Biochemist: The target is a bacterial transposase family protein, and the starting binder is a nanobody, with each chain numbered straight through from its first residue.

Target sequence: MTQQELFAAALGLVAPWKVVRIEFSAAEKRLDIHLDFDRGSLFPCPNCQALGKAYDTTDDCWRHLNFFQHAAFLHARVPRCDCQSCHTIRKVAVPWARPGSGFYPFV

Starting nanobody sequence: EVQLQASGGGLVQAGGSLRLSCAASRSLSIYASQGWYRQAPGKQRELVASINNDGNTYYPDSVKGRFAISRDNAENTVYLQMNSLKPEDTAVYYCNTLDYSARKFWGQGTQVTVSS

Predicted starting complex, target first:
Amino acid sequence: MTQQELFAAALGLVAPWKVVRIEFSAAEKRLDIHLDFDRGSLFPCPNCQALGKAYDTTDDCWRHLNFFQHAAFLHARVPRCDCQSCHTIRKVAVPWARPGSGFYPFV
Amino acid sequence: EVQLQASGGGLVQAGGSLRLSCAASRSLSIYASQGWYRQAPGKQRELVASINNDGNTYYPDSVKGRFAISRDNAENTVYLQMNSLKPEDTAVYYCNTLDYSARKFWGQGTQVTVSS
Repeated sequence: MTQQELFAAALGLVAPWKVVRIEFSAAEKRLDIHLDFDRGSLFPCPNCQALGKAYDTTDDCWRHLNFFQHAAFLHARVPRCDCQSCHTIRKVAVPWARPGSGFYPFV
Repeated sequence: EVQLQASGGGLVQAGGSLRLSCAASRSLSIYASQGWYRQAPGKQRELVASINNDGNTYYPDSVKGRFAISRDNAENTVYLQMNSLKPEDTAVYYCNTLDYSARKFWGQGTQVTVSS
């Protein structure tokens, strides 16, 4: 099991989401986990639930619970879905965060 | 797995109203959205209402102004109020919930029949 696979399992990630890079700094007391999705992935429109491809992405960051004495951050490219059914462009829901929380929930 | 049970269907005259209920076996607040779909014989299942975790709703034009989705998180139940029913609304109605990993979970359907 790679380090990426270990953290993906700990975060409860499912396809298309995966861990692509982990940066650990003892000096800065910091853990940065970088998440991404598989190319060509489909996402449900947050408005009407129809499946669509990513239109574009934004880089977002979340503060996670500490990893021992280290501050933990999640980083991801979050797609917006261009829905062909309801004709809206909206950010997709991500498994590690709920809208409005500002924190990643553990499950 | 979450289990969903739709109920409240029946026979109603055109112009009448029905309220459907969808009871969930788990808290709805852990999901990204809930939806109501319908499927008439020989047709594909189509969305008629959705409500996301923020409470924002969506309706296709065919039912906008006539159908209203609502959610009671304390009762883990989603409702569909259907007014001004037309014979073309005759279908089996299904509820679903969408999780934050883009998986959809479906309930068993309830039959709605609108007579002229």

Structural biologist: All structures and binding outcomes here are computed, estimated from predicted interfaces; none has been measured.

Biochemist: The first mutant changes asparagine 53 to arginine. This is a CDR2 position, and the asparagine has no steady contact with the target. What does arginine do?

Structural biologist: Predicted binding is improved. The arginine side chain hydrogen-bonds to the backbone of the target's Val94 and Ala97. Its longer, charged side chain probably reaches polar backbone that asparagine leaves unused. Arginine 53 joins the template.

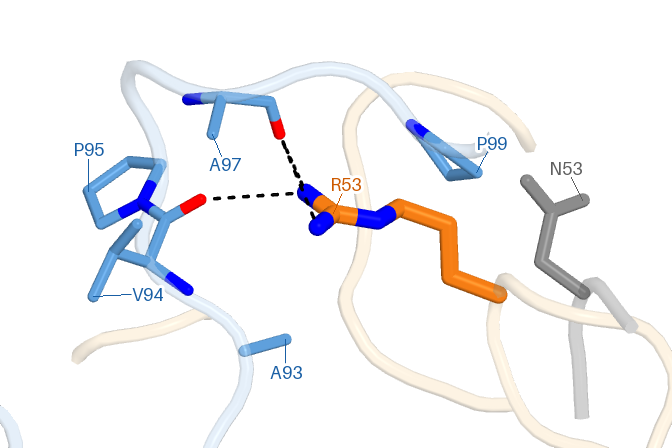
Asparagine 53 (gray) changed to arginine (orange), with target residues Ala93, Val94, Pro95, Ala97 and Pro99 in blue. Here and below, any dashes link polar atoms that lie close in one sampled model; some don't hold up in repeat predictions, and the text doesn't count them.

Biochemist: Next is alanine 32 to tyrosine, in CDR1. Alanine makes no steady contact either. Does a large aromatic residue fit there?

Structural biologist: The predicted effect is strongly positive. Tyrosine 32 rests against the target's Pro44, Pro46 and Ala93, and its side chain hydrogen-bonds to the backbone of Pro44 and Ala93. An aromatic ring with a polar hydroxyl likely suits a surface that offers both nonpolar side chains and backbone polar groups. Tyrosine 32 is carried forward.

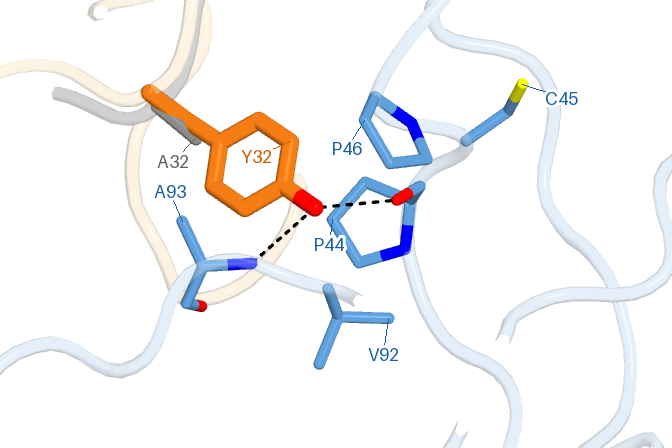
Alanine 32 changed to tyrosine, shown with target residues Pro44, Cys45, Pro46, Val92 and Ala93.

Biochemist: Now a double mutant: tyrosine 32 to phenylalanine, and arginine 53 to asparagine. Tyrosine has the contacts you just described, while arginine 53 now lies against the target's Arg98. How does the pair fare?

Structural biologist: It is expected to be a far weaker binder. Phenylalanine 32 still touches Pro46 and Ala93 but loses both hydrogen bonds and the contact with Pro44; asparagine 53 has no steady contact. Losing the hydroxyl is a plausible part of the cost, but the two changes can't be separated. The template stays as it was.

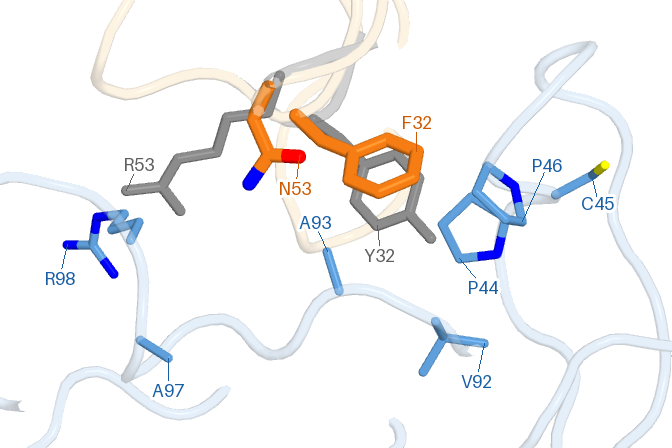
Tyrosine 32 to phenylalanine and arginine 53 to asparagine, near target residues Pro44, Cys45, Pro46, Val92, Ala93, Ala97 and Arg98.

Biochemist: The next mutant stays in CDR2: arginine 53 to aspartate, with aspartate 54 to threonine. Arginine 53 packs beside Arg98, and aspartate 54 only grazes Pro99. What follows?

Structural biologist: Predicted binding is far weaker. Aspartate 53 merely brushes Pro99, and threonine 54 makes no steady contact. Tyrosine 32 also loses its hydrogen bond to the backbone of Pro44, although it is unchanged itself. The shorter side chain at 53 probably gives up reach, but the pair leaves the blame shared. Neither change is kept.

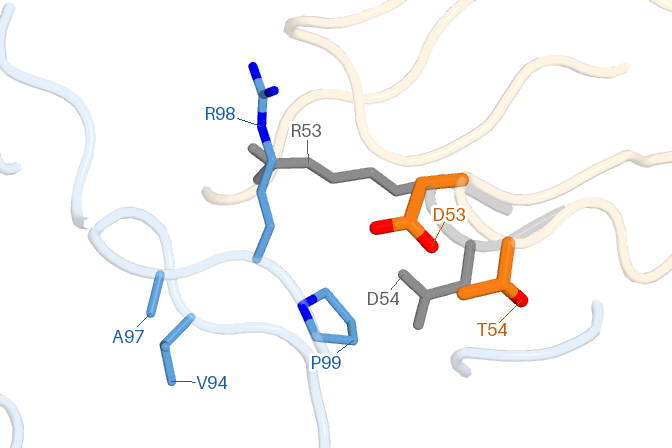
Arginine 53 to aspartate and aspartate 54 to threonine, with target residues Val94, Ala97, Arg98 and Pro99.

Biochemist: What about glycine 35 to leucine, in CDR1? The glycine has only a marginal contact with the target's Gln49.

Structural biologist: The mutant ranks far worse. The prediction offers no reliable placement for it, so there are no new contacts to interpret. Glycine has no side chain, and leucine's added bulk may not be accommodated. Glycine 35 stays.

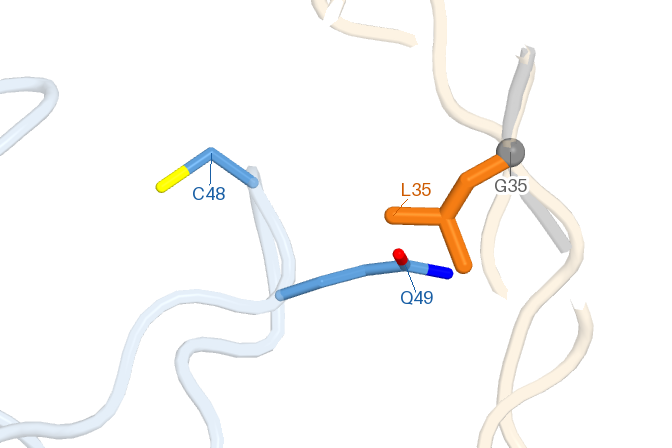
Glycine 35 to leucine, with the mutant laid onto the template's pose beside target residues Cys48 and Gln49.

Biochemist: Tyrosine 58, in CDR2, sits against the target's Asn47, Cys48 and Cys86. Suppose it becomes arginine.

Structural biologist: The predicted effect is strongly negative, and the binding pose can no longer be trusted. A charged, nonaromatic side chain is probably a poor replacement for the tyrosine ring in this contact. Tyrosine 58 remains in the template.

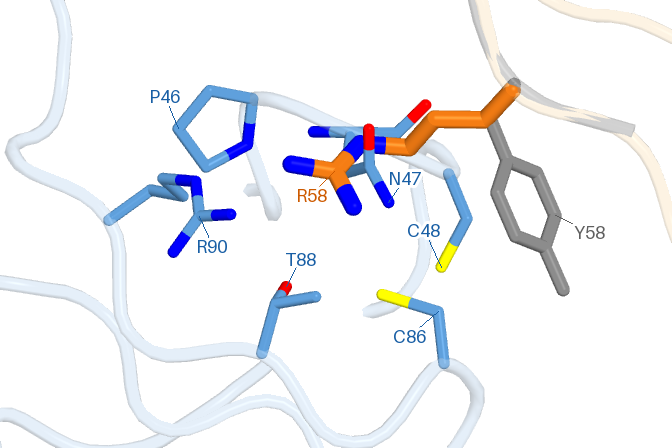
Tyrosine 58 to arginine, with the mutant laid onto the template's pose near target residues Pro46, Asn47, Cys48, Cys86, Thr88 and Arg90.

Biochemist: A triple mutant comes next: serine 50 to tyrosine, tyrosine 58 to glutamate and lysine 104 to arginine. Serine 50, in CDR2, hydrogen-bonds to the backbone of Asn47; tyrosine 58 has its packing role; lysine 104, in CDR3, just grazes Gln49.

Structural biologist: Predicted binding is far weaker, again without a dependable pose. Tyrosine is much larger than serine, and glutamate replaces an aromatic ring with a charge; either could hurt. The lysine change keeps the positive charge, but its own effect is hidden in the group. All three are dropped.

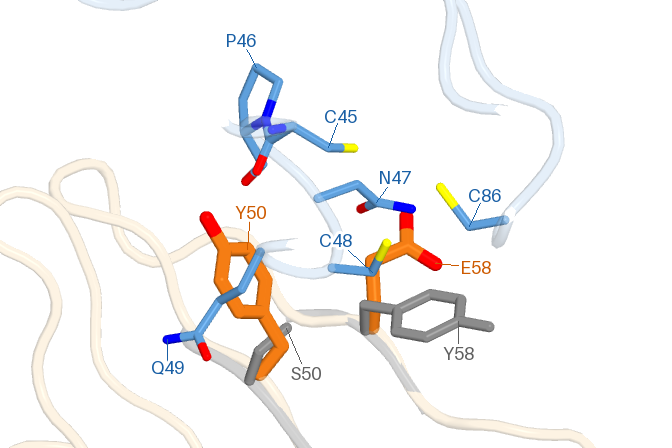
Serine 50 to tyrosine and tyrosine 58 to glutamate, with the mutant laid onto the template's pose near target residues Cys45, Pro46, Asn47, Cys48, Gln49 and Cys86.

Biochemist: Tyrosine 32 to proline is a single change. The tyrosine still holds the backbone of Pro44 and Ala93 and packs on Pro44, Pro46 and Ala93. Can proline stand in?

Structural biologist: The mutant is expected to be a far weaker binder. Proline 32 has only slight contact with Ala93, while the neighbouring serine 33 gains contact with Gln49. That gain doesn't offset the loss in the prediction. Proline is smaller and lacks the hydroxyl, which likely explains the missing contacts. Tyrosine 32 stays.

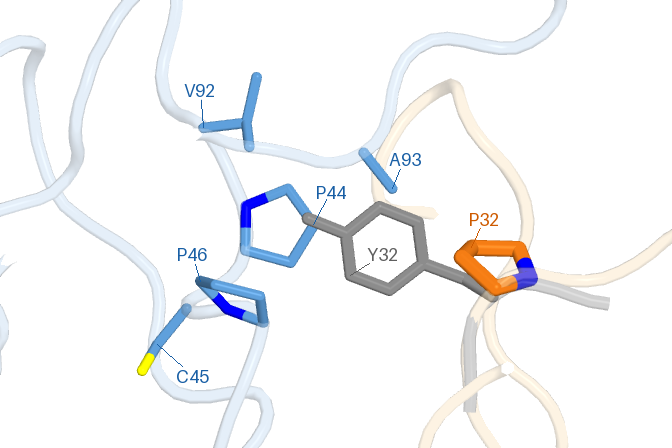
Tyrosine 32 to proline, with target residues Pro44, Cys45, Pro46, Val92 and Ala93.

Biochemist: Three CDR2 changes arrive together: asparagine 52 to leucine, aspartate 54 to tryptophan and asparagine 56 to aspartate. Asparagine 52 barely meets Pro46, aspartate 54 barely meets Pro99, and asparagine 56 has no steady contact.

Structural biologist: This mutant ranks better. Leucine 52 packs on Pro46. Tryptophan 54 covers Ala97, Arg98, Pro99 and Pro105, and hydrogen-bonds to the backbone of Ala97. Aspartate 56 forms a salt bridge with the target's Arg90. Elsewhere, tyrosine 58 loses Cys48 and Cys86 but keeps Asn47, while arginine 53 and tyrosine 100 gain hydrogen bonds to the backbone of Pro95 and Val94. Added nonpolar surface and paired opposite charges plausibly help, though no single change can claim the gain. All three enter the template.

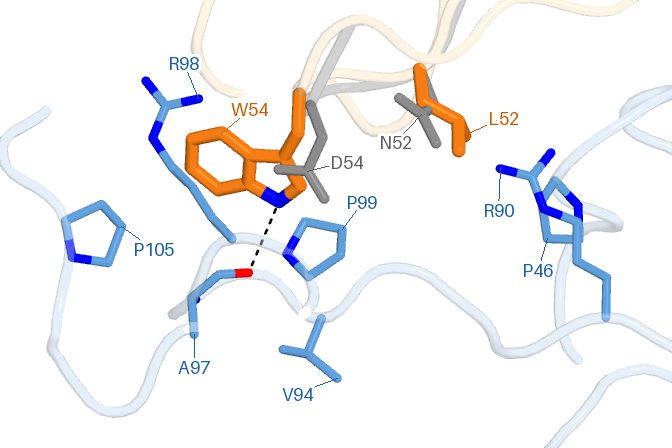
Asparagine 52 to leucine and aspartate 54 to tryptophan, with the old binder laid onto the new pose near target residues Pro46, Arg90, Val94, Ala97, Arg98, Pro99 and Pro105.

Biochemist: Serine 50 to methionine now, on its own. The serine still hydrogen-bonds to the backbone of Asn47.

Structural biologist: Predicted binding is sharply reduced, and no reliable pose emerges. Methionine is bulkier and can't replace serine's hydroxyl hydrogen bond, which probably matters here. Serine 50 is retained.

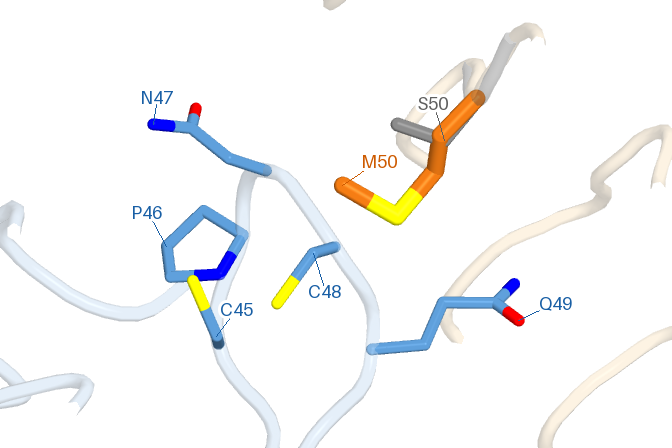
Serine 50 to methionine, with the mutant laid onto the template's pose near target residues Cys45, Pro46, Asn47, Cys48 and Gln49.

Biochemist: The next mutant combines tyrosine 58 to phenylalanine, tyrosine 100 to arginine and alanine 102 to glycine. Tyrosine 58 packs on Asn47. In CDR3, tyrosine 100 packs on Val94 and Pro95 and bonds to the backbone of Val94, while alanine 102 touches Leu51.

Structural biologist: It ranks far worse, with its placement too uncertain to read. Replacing tyrosine 100 with a charged, nonaromatic residue may disturb a largely nonpolar contact. Still, the result doesn't show how much each change contributes. The template is unchanged.

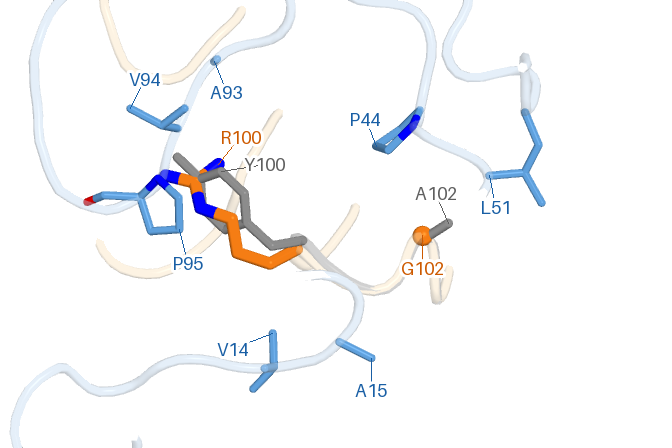
Tyrosine 100 to arginine and alanine 102 to glycine, with the mutant laid onto the template's pose near target residues Val14, Ala15, Pro44, Leu51, Ala93, Val94 and Pro95.

Biochemist: Take serine 50 to glutamate with serine 101 to methionine. Serine 50 bonds to the backbone of Asn47; serine 101, in CDR3, does the same with the backbone of Ala15.

Structural biologist: The predicted effect is strongly negative, and the model finds no settled interface. Glutamate brings both bulk and negative charge to position 50, a likely problem. Methionine 101 can't be judged separately. Both serines stay.

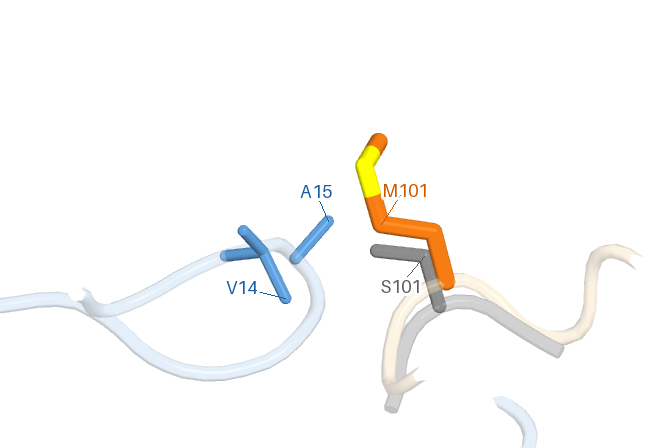
Serine 101 to methionine, with the mutant laid onto the template's pose near target residues Val14 and Ala15.

Biochemist: And tyrosine 32 to serine plus tyrosine 100 to proline? Tyrosine 32 now bonds to the backbone of Pro44 alone, while still packing on Pro44, Pro46 and Ala93. Tyrosine 100 keeps its contacts with Val94 and Pro95.

Structural biologist: Predicted binding is far weaker, and the pose is unreliable. The mutant removes two aromatic side chains that cover nonpolar target residues, a reasonable explanation for the pair's result. It doesn't divide the loss between them. Both tyrosines remain.

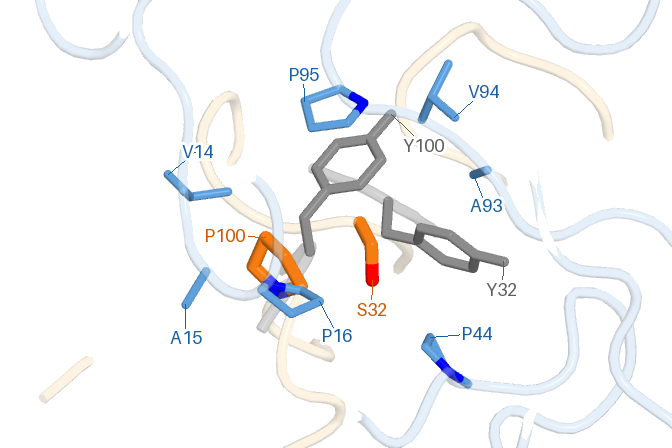
Tyrosine 32 to serine and tyrosine 100 to proline, with target residues Val14, Ala15, Pro16, Pro44, Ala93, Val94 and Pro95.

Biochemist: Another triple: serine 50 to glutamine, aspartate 56 to glycine and lysine 104 to phenylalanine. The serine bonds to the backbone of Asn47, the aspartate forms its salt bridge with Arg90, and the lysine has a faint contact with Gln49.

Structural biologist: The mutant is expected to be a far weaker binder, with no credible pose. Glycine can't form the salt bridge, and glutamine is larger than serine; both are possible causes. The effect of phenylalanine 104 remains unresolved. None is carried forward.

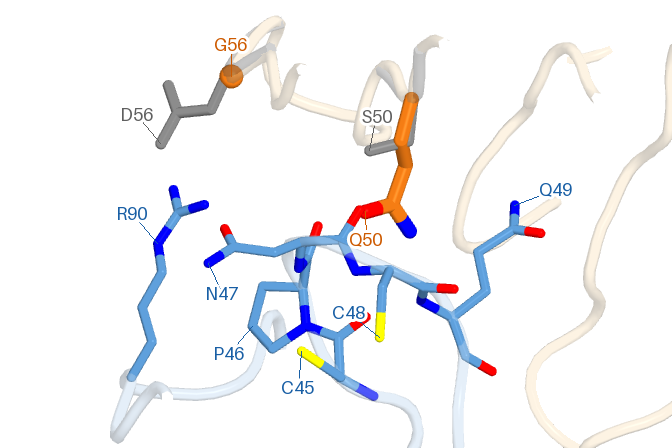
Serine 50 to glutamine and aspartate 56 to glycine, with the mutant laid onto the template's pose near target residues Cys45, Pro46, Asn47, Cys48, Gln49 and Arg90.

Biochemist: Consider arginine 53 to tryptophan with lysine 104 to threonine. Arginine 53 now hydrogen-bonds to the backbone of Pro95, and lysine 104 still only skims Gln49.

Structural biologist: It ranks far worse. Tryptophan 53 does pack on Ala97 and Arg98, but tryptophan 54 loses its packing and hydrogen bond at Ala97. Threonine 104 has no steady contact, and tyrosine 37 no longer packs on Gln49. The new bulk at 53 may compete with tryptophan 54, although the paired change leaves that uncertain. Arginine 53 and lysine 104 stay.

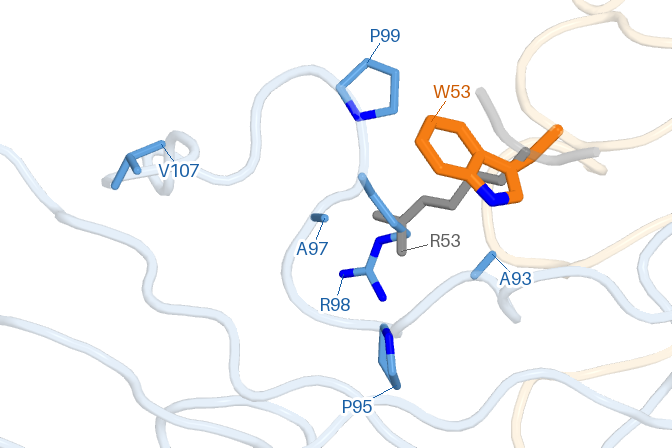
Arginine 53 to tryptophan, with target residues Ala93, Pro95, Ala97, Arg98, Pro99 and Val107.

Biochemist: In CDR3, serine 101 to isoleucine is joined by alanine 102 to glycine. The serine bonds to the backbone of Ala15, and the alanine packs on Leu51.

Structural biologist: Predicted binding is stronger. Isoleucine 101 packs on Ala15 and Pro16, and tyrosine 100 gains Val14. Glycine 102 keeps only faint contact with Pro44 and Leu51. There are losses too: arginine 53 and tyrosine 100 give up their hydrogen bonds to the backbone of Pro95 and Val94. Isoleucine's nonpolar side chain probably suits Ala15 and Pro16, but the gain belongs to the pair. Both changes join the template.

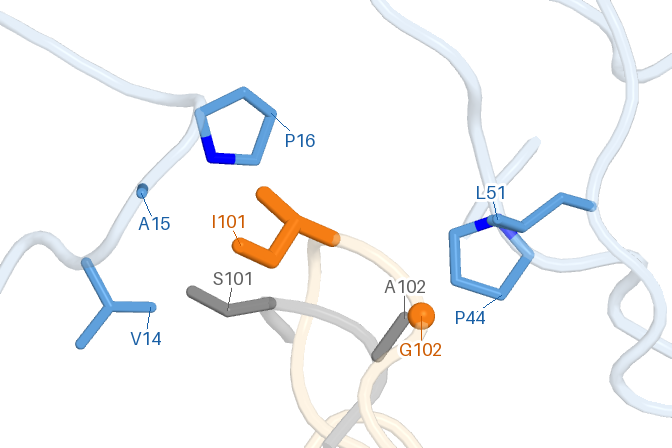
Serine 101 to isoleucine and alanine 102 to glycine, with target residues Val14, Ala15, Pro16, Pro44 and Leu51.

Biochemist: Glycine 35 to lysine is a single change at the CDR1 position that lightly touches Gln49. Does a long, charged side chain work?

Structural biologist: The predicted effect is strongly negative, and the pose is lost to uncertainty. Like leucine, lysine adds a large side chain where glycine has none, so size is the simplest shared explanation. Glycine 35 is kept.

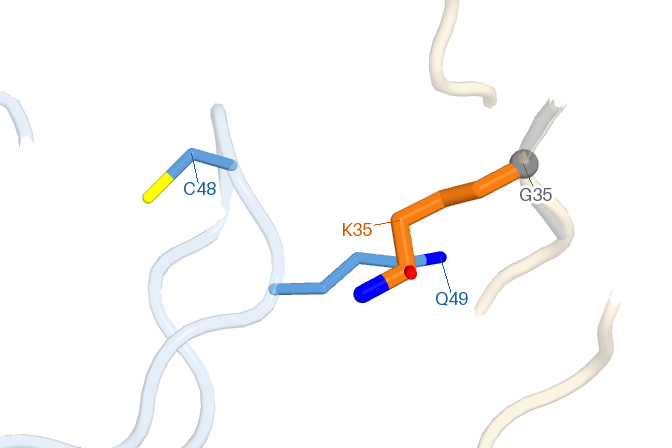
Glycine 35 to lysine, with the mutant laid onto the template's pose near target residues Cys48 and Gln49.

Biochemist: One more triple mutant: tyrosine 32 to glutamine, leucine 98 to tryptophan and tyrosine 100 to leucine. Tyrosine 32 has its bond and packing around Pro44; leucine 98, in CDR3, packs on Pro44 and Gln49; tyrosine 100 covers Val14, Val94 and Pro95.

Structural biologist: Predicted binding is far weaker, without a convincing placement. Two aromatic rings disappear and a larger one replaces leucine 98, so the changes may disrupt neighbouring contacts together. Their separate effects are unknown. The template keeps all three original residues.

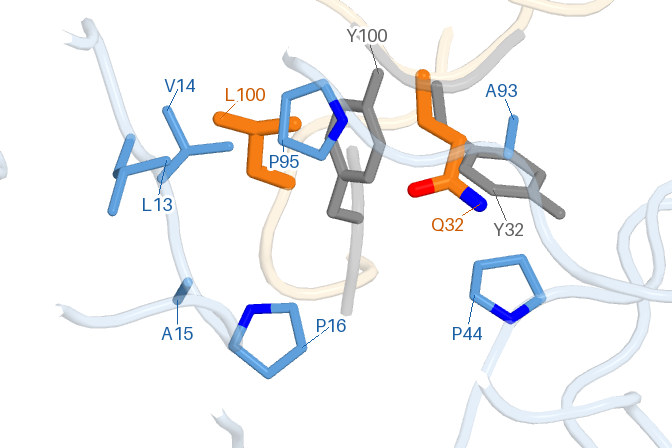
Tyrosine 32 to glutamine and tyrosine 100 to leucine, with the mutant laid onto the template's pose near target residues Leu13, Val14, Ala15, Pro16, Pro44, Ala93 and Pro95.

Biochemist: Which design stands as the overall best?

Structural biologist: It is the template carrying tyrosine 32, leucine 52, arginine 53, tryptophan 54, aspartate 56, isoleucine 101 and glycine 102. It ranks far better than the starting nanobody in the predictions.

Final nanobody sequence: EVQLQASGGGLVQAGGSLRLSCAASRSLSIYYSQGWYRQAPGKQRELVASILRWGDTYYPDSVKGRFAISRDNAENTVYLQMNSLKPEDTAVYYCNTLDYIGRKFWGQGTQVTVSS

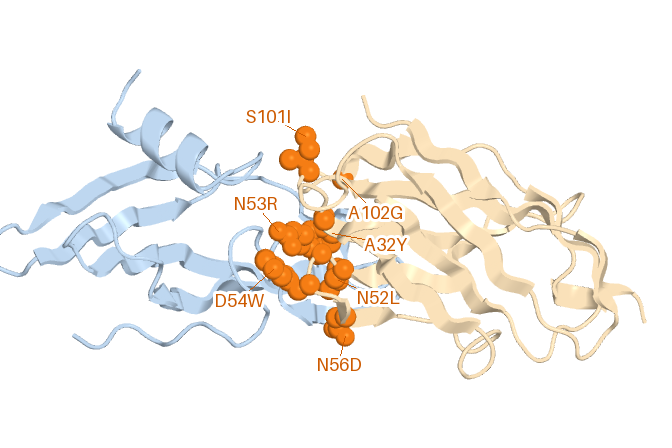
The whole final complex, with the target in pale blue, the nanobody in pale orange and side chains that differ from the start as orange spheres.

Biochemist: So what does this target want from a binder?

Structural biologist: The predictions favor tyrosine at 32, where an aromatic ring meets Pro44, Pro46 and Ala93 and the side chain also bonds to backbone. Proline fails there alone; phenylalanine, serine and glutamine fail only in combinations. At 50, they favor a small, polar serine bonding to the backbone of Asn47. Methionine fails alone, and the larger tyrosine, glutamate and glutamine all appear in failed groups.

Keep glycine at 35, since both larger replacements fail singly. Keep tyrosine at 58: arginine fails alone, while the evidence against glutamate and phenylalanine is shared with other changes. Tyrosine 100 is also favored for its contacts with Val14, Val94 and Pro95, though every replacement was tested in company.

Around the edges, the favored pattern is leucine 52 on Pro46, tryptophan 54 over Ala97, Arg98 and Pro99, and aspartate 56 paired with Arg90. Those arrived together, so their individual value is uncertain. The same caution applies to isoleucine 101 on Ala15 and Pro16 with glycine 102. Arginine 53 helps when introduced alone, but its contacts shift and none is steady in the final model, so its later role is less clear.

Leucine 98 packs on Pro44 and Gln49, and serine 33, tyrosine 37 and asparagine 96 hydrogen-bond to Gln49; these are sensible contacts to preserve, although only leucine 98 was varied, and only within a group. Overall, the predictions favor nonpolar and aromatic cover over the proline-rich surface, a negative charge facing Arg90, and small residues at 35 and 50. They advise against bulk at those two positions and against trading away the tyrosine at 32 or 58.